# Nanobody design against YtxJ

The target was the bacillithiol system protein YtxJ from Bacillaceae.

Target sequence: MIELKELQSNEELEQVWENSQQNPVLLFKHSTTCPISAGAFKQYQSFLEASDENLDGYIVKVIESKDISNQIAAETNVKHESPQIFLIKDKEVLWHTSHSKITAESISRELKNA

Starting nanobody, numbered sequentially along the chain: QVQLQESGGGLVQPGGSLRLSCAASGDTSRIHAMGWYRQAPGHQRELVAVKPKIARPEYTESVKGRFTISRDNARKMVYLQMNSLKPEDTAVYYCNARAYYNAGGELETESYWGQGTQVTVSS

The two are predicted to dock like this:
């Protein structure tokens, strides 16, 4: 089971980028008021609960932490979407997807390709 | 405030190579992308290459396969390796840094520029 951590500051995001050099990172953008985001988040949680992989799992709440959400878009050069998930390794985005394409299966598949 | 200093320009024959360097100093913690632009006489400044902090580089079409941008975050440096140079690459090359700041809940970006370094490709 992988522990899910919520980002609440830009300093924590910087640490996430640094940590991506040690383990792969999953970073999920969540909209707490959106049913599509709730469904995708359940898929992400199911993956984290079932996984024994050596990786780090994060969440950012895009409305409550708009500054962090915008920083992610600027630093990854990936257009903001919500829900959205990133797979990051060695300070590089290897994969990202959004909305209904976020599933435990798609996450597992992309990690095997990492 | 971010200060940028370029080096490595010069005169080279067609088919030759040059490596440009750019050192960043000042408040570098907010830089989210570094890159290179160029300007030939009578033309507008154009993008050559950009390296975002957490993404693969992007290049203008005319330099793909010939130029390589790389970034050394520990030394706050960005490099442009220019191979197979052509007379059309003759220009002043400018280092660029894009830095963000939070202005009233909105993330905004500023560009910072070096003074430029001349690259001349001629026999």

All structures and binding outcomes here were computed rather than measured.

## Y100K + N102G

The Y100K + N102G candidate was predicted to bind worse than the starting design. In CDR3, Y100 had lain against target Q71 and E75, hydrogen-bonding to both, while N102 had hydrogen-bonded to target D67. The new complex could not be modelled reliably, and neither change could be blamed alone.

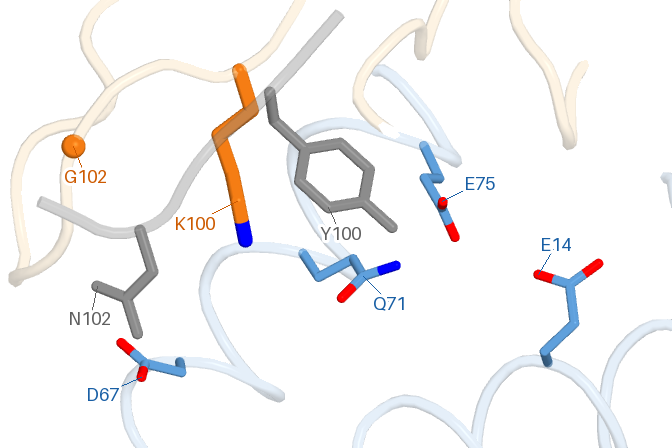
Y100K + N102G near target D67, Q71 and E75, with old side chains gray, new ones orange and target residues blue. Dashes in these pictures mark polar contacts in a single prediction; the text follows the consensus of the predictions, so the two can differ.

## A55E

With A55E, the nanobody was expected to be a far looser partner. This CDR2 alanine had grazed target E75, T76, N77 and K91. No dependable placement emerged with glutamate, which may have been crowded or repelled by E75.

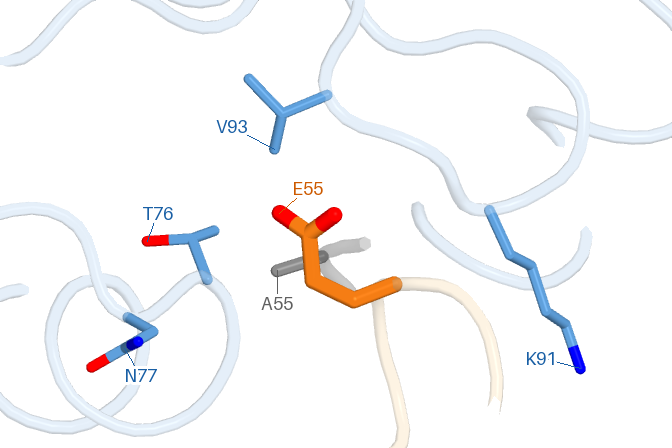
A55E beside target T76, N77, K91 and V93.

## K53E

For predicted binding, K53E was strongly detrimental. K53 in CDR2 had formed salt bridges with the target's helical E14 and E75. Reversing the charge presumably turned attraction into repulsion, and the binding arrangement became uncertain.

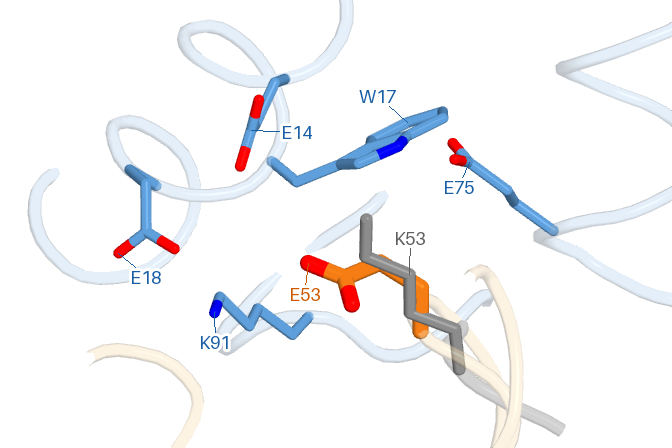
K53E with target E14, W17 and E75.

## N102R

N102R left modelled binding about where it was. Arginine replaced the hydrogen bond to target D67 with a salt bridge, while binder Y100 gained contact with target A74 and lost its hydrogen bond to Q71. These effects may have cancelled, and the change was not kept.

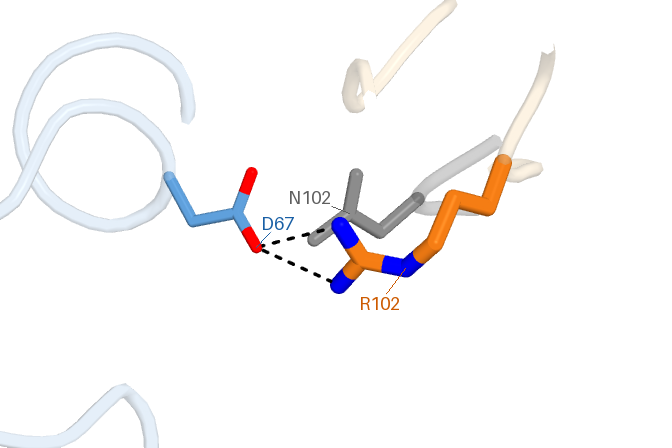
N102R beside target D67.

## K53R

Against the working design, K53R was predicted to bind worse. Arginine preserved the positive charge, yet yielded no trustworthy complex. The site between target E14 and E75 seemed to depend on lysine's shape as well as its charge.

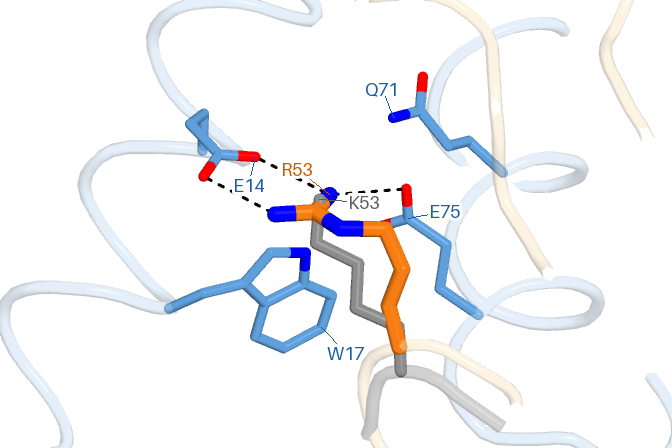
K53R among target E14, W17, Q71 and E75.

## K53L

K53L made the nanobody a looser partner in the prediction. Leucine could offer hydrocarbon contact but no salt bridge to target E14 or E75, a likely reason the complex could not be placed with certainty.

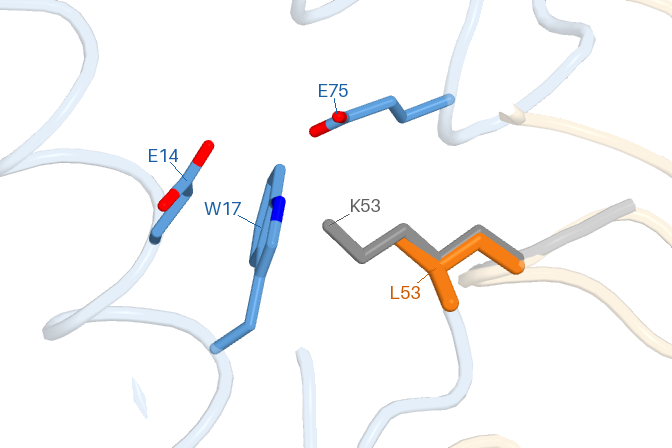
K53L near target E14, W17 and E75.

## A55D

A55D was strongly detrimental to computed binding. Although shorter than glutamate, aspartate also left the arrangement unresolved. Together the two acids suggested little tolerance near target E75 for negative charge, added bulk or both.

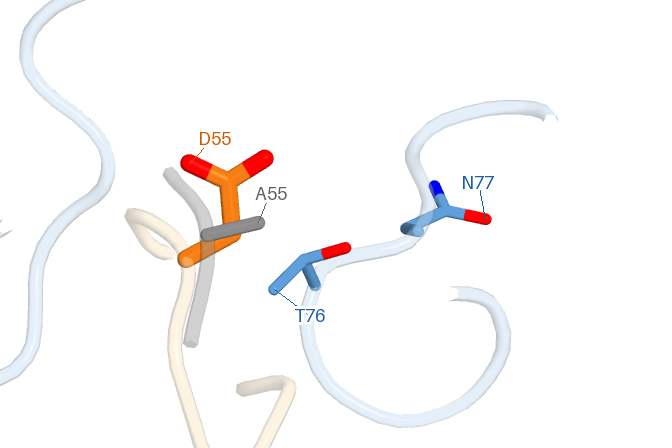
A55D beside target T76 and N77.

## Y100N + L107V

Y100N + L107V left predicted binding roughly unchanged and was not adopted. N100 only brushed target N70, Q71 and A74, giving up tyrosine's hydrogen bonds, while V107 preserved leucine's contact with N70. Binder R30 gained a salt bridge to target D67, perhaps compensating. Tyrosine thus appeared dispensable in this combination.

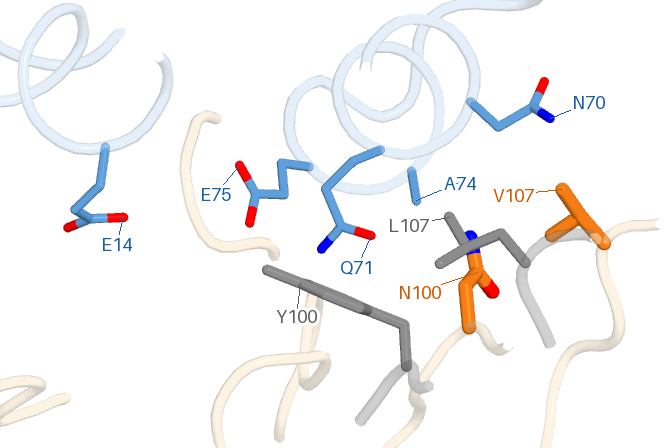
Y100N + L107V with target N70, Q71, A74 and E75.

## I54Q

The I54Q candidate was predicted to bind far worse. I54 in CDR2 had nestled against target W17, E75, T76, K91 and E92, with a backbone-to-backbone hydrogen bond to E75. Glutamine gave no reliable complex, probably because a polar amide suited the tryptophan and surrounding side-chain carbons poorly.

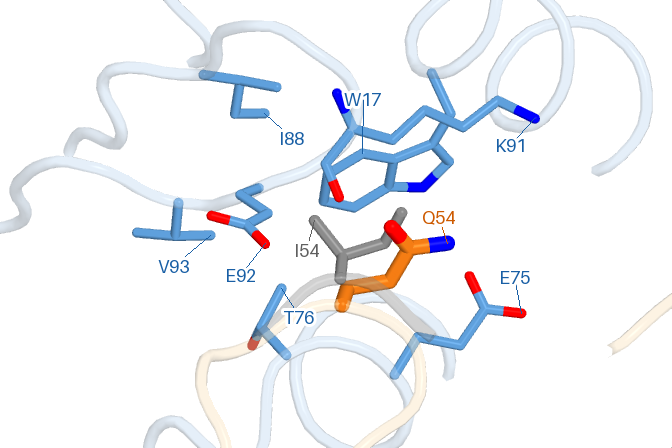
I54Q among target W17, E75, T76, K91 and E92.

## I54M

With I54M, the nanobody was expected to hold the target about as tightly as before. Methionine retained isoleucine's contacts except that with target E92, and added a backbone hydrogen bond to V93 in a target strand. The site appeared to value hydrophobicity over exact shape. Isoleucine stayed.

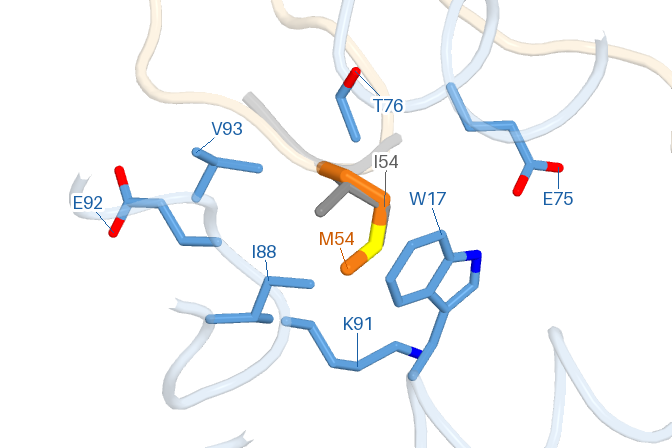
I54M among target W17, E75, T76, K91 and V93.

## G105R

For modelled binding, G105R was neutral. The CDR3 glycine had skimmed target K66 and D67, whereas arginine hydrogen-bonded to the backbone of target I63 and E64. Binder I54 gained a backbone bond to target V93, but binder R56 no longer rested against E92. With no net benefit, glycine remained.

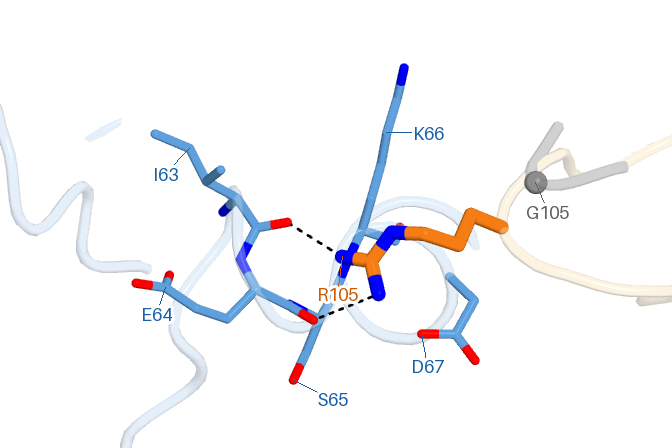
G105R near target I63, E64, K66 and D67.

## H32F

H32F shifted predicted binding favorably and entered the working design. Both rings at this CDR1 position lay against the target's helical A74 and E75, but the less polar phenylalanine plausibly suited alanine's methyl group better. Binder Y100 also gained contact with A74 while losing its hydrogen bond to E75, and the backbone of binder G105 bonded to target K66.

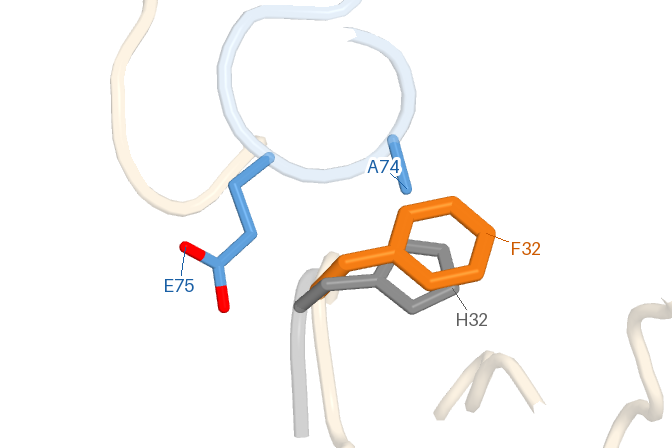
H32F against target A74 and E75.

## E108V

Compared with the working design, now carrying F32, E108V was predicted to bind equivalently. Neither side chain at this CDR3 position touched the target consistently. Binder E106 lost its salt bridge to target K66 without evident cost. The change was dropped.

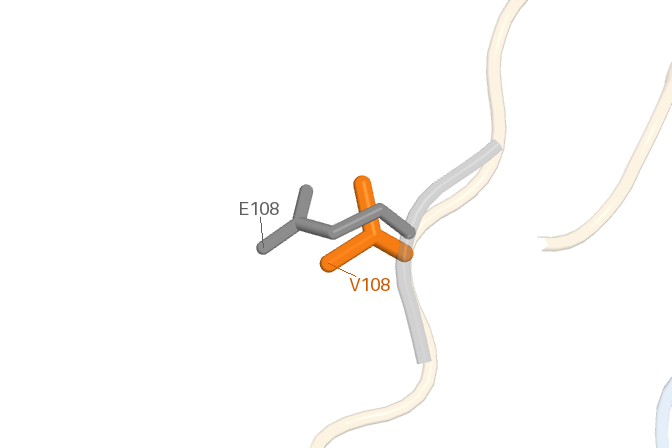
E108V, with no target residue close enough to draw.

## K53W + L107T

K53W + L107T produced a far looser partner in the prediction, with no credible placement. Tryptophan could not form lysine's salt bridges to target E14 and E75, and threonine offered less hydrocarbon than leucine to target N70. Earlier results made position 53 the likelier cause, though this pair could not establish that.

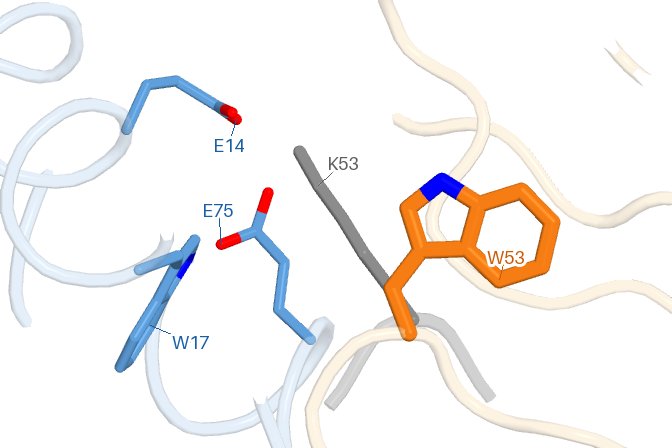
K53W near target E14, W17 and E75.

## P52F

P52F was strongly beneficial for predicted binding and was carried forward. Proline and phenylalanine at this CDR2 position both rested on N77 in a target loop, so the contacts did not explain the gain. The ring may have covered that surface more fully, or removing proline may have relaxed CDR2.

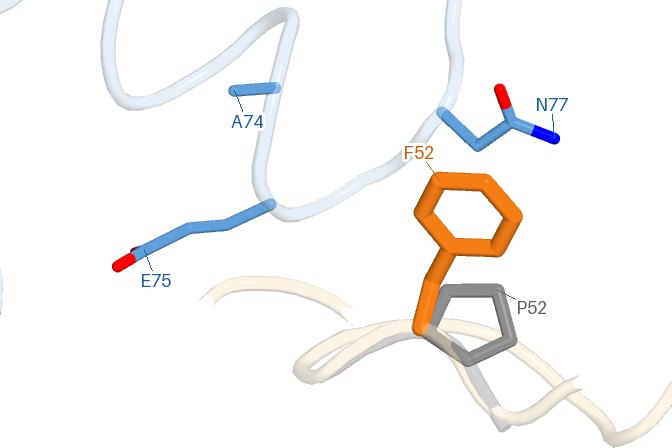
P52F beside target A74, E75 and N77.

## F52I + N102K

F52I + N102K shifted computed binding sharply downward. I52 touched target E75 and N77, and K102 formed a salt bridge with target D67, which N102 had by then only grazed. Binder E58 and Y100 regained hydrogen bonds to N77 and E75, respectively, while binder F32 lost contact with E75 and R56 lost its close fit against E92. Losing the ring at 52 may have outweighed the new polar bonds, but that change was not isolated.

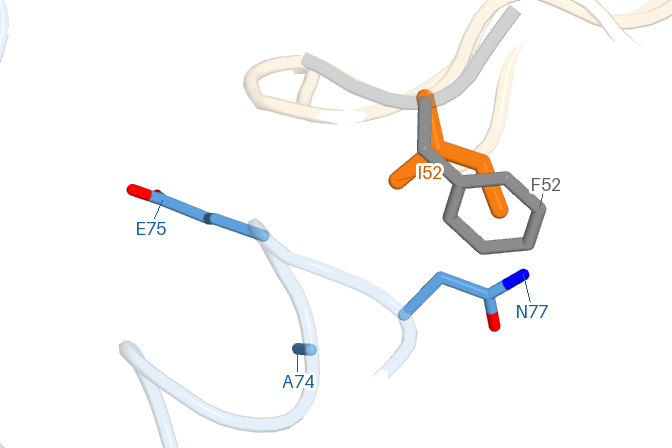
F52I near target A74, E75 and N77.

## F52L + L107I

The F52L + L107I candidate was predicted to bind far worse than the working design. L52 still met target N77 and I107 still met target N70. Only the salt bridge from binder E106 to target K66 disappeared, and losing it had been harmless earlier. The contacts therefore explained little, although a second large drop without F52 pointed toward its aromatic ring.

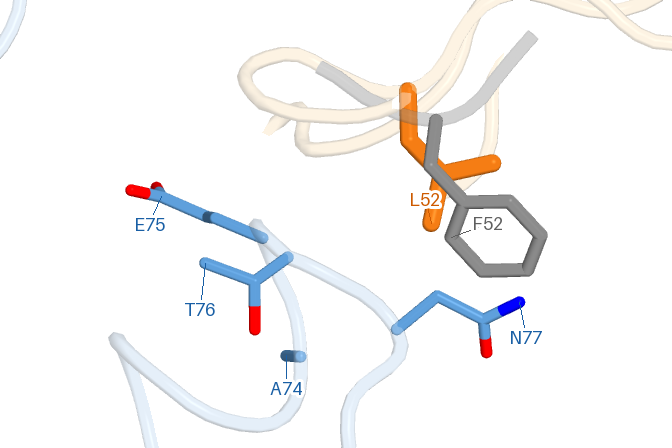
F52L with target A74, E75, T76 and N77.

## A99K + N102S

A99K + N102S made an expected tighter partner and was kept. Position 99 in CDR3 had no lasting target contact before or after, while S102 hydrogen-bonded to target D67 and N70, which asparagine had merely brushed. Binder R30 gained a salt bridge to D67 and the G105 backbone bonded to N70, though E106 lost its bridge to target K66. Serine may have let the loop settle closer, but an indirect contribution from lysine could not be excluded.

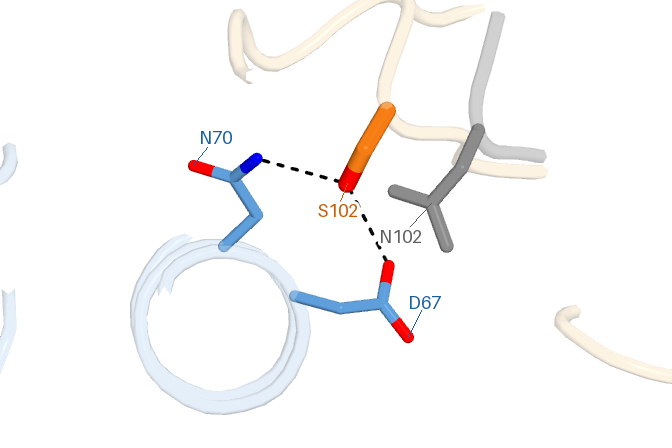
N102S beside target D67 and N70.

## The final design

The best design combined H32F + P52F + A99K + N102S. It was predicted to bind far better than the start, with a confidently modelled interface.

Final sequence: QVQLQESGGGLVQPGGSLRLSCAASGDTSRIFAMGWYRQAPGHQRELVAVKFKIARPEYTESVKGRFTISRDNARKMVYLQMNSLKPEDTAVYYCNARKYYSAGGELETESYWGQGTQVTVSS

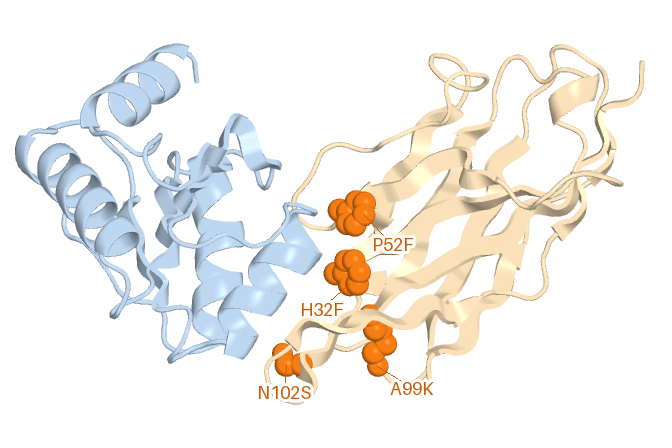
The final complex, with the target pale blue, the binder pale orange and side chains that differ from the start as orange spheres.

## What the predictions favored

CDR2 held the most sensitive positions. The predictions favored lysine at 53 between target E14 and E75, a hydrophobic isoleucine or methionine at 54 against target W17 and T76, and phenylalanine at 52 over target N77. Alanine at 55 was preferred to either acid. Binder R56 maintained a salt bridge to target E92, though it was never varied.

Along the target's helical surface, phenylalanine at binder position 32 suited A74 and E75. Small, polar S102, introduced together with K99, engaged target D67 and N70, supported by binder R30, the G105 backbone and L107. Y100 covered target Q71 and A74 but seemed less critical.

The predictions argued against replacing K53, even with arginine, against polar glutamine at 54 or an acid at 55, and probably against trading F52 for an aliphatic residue. Arginine at 102 or 105 made new polar bonds without improving predicted binding, so added contacts alone were a poor guide on this target.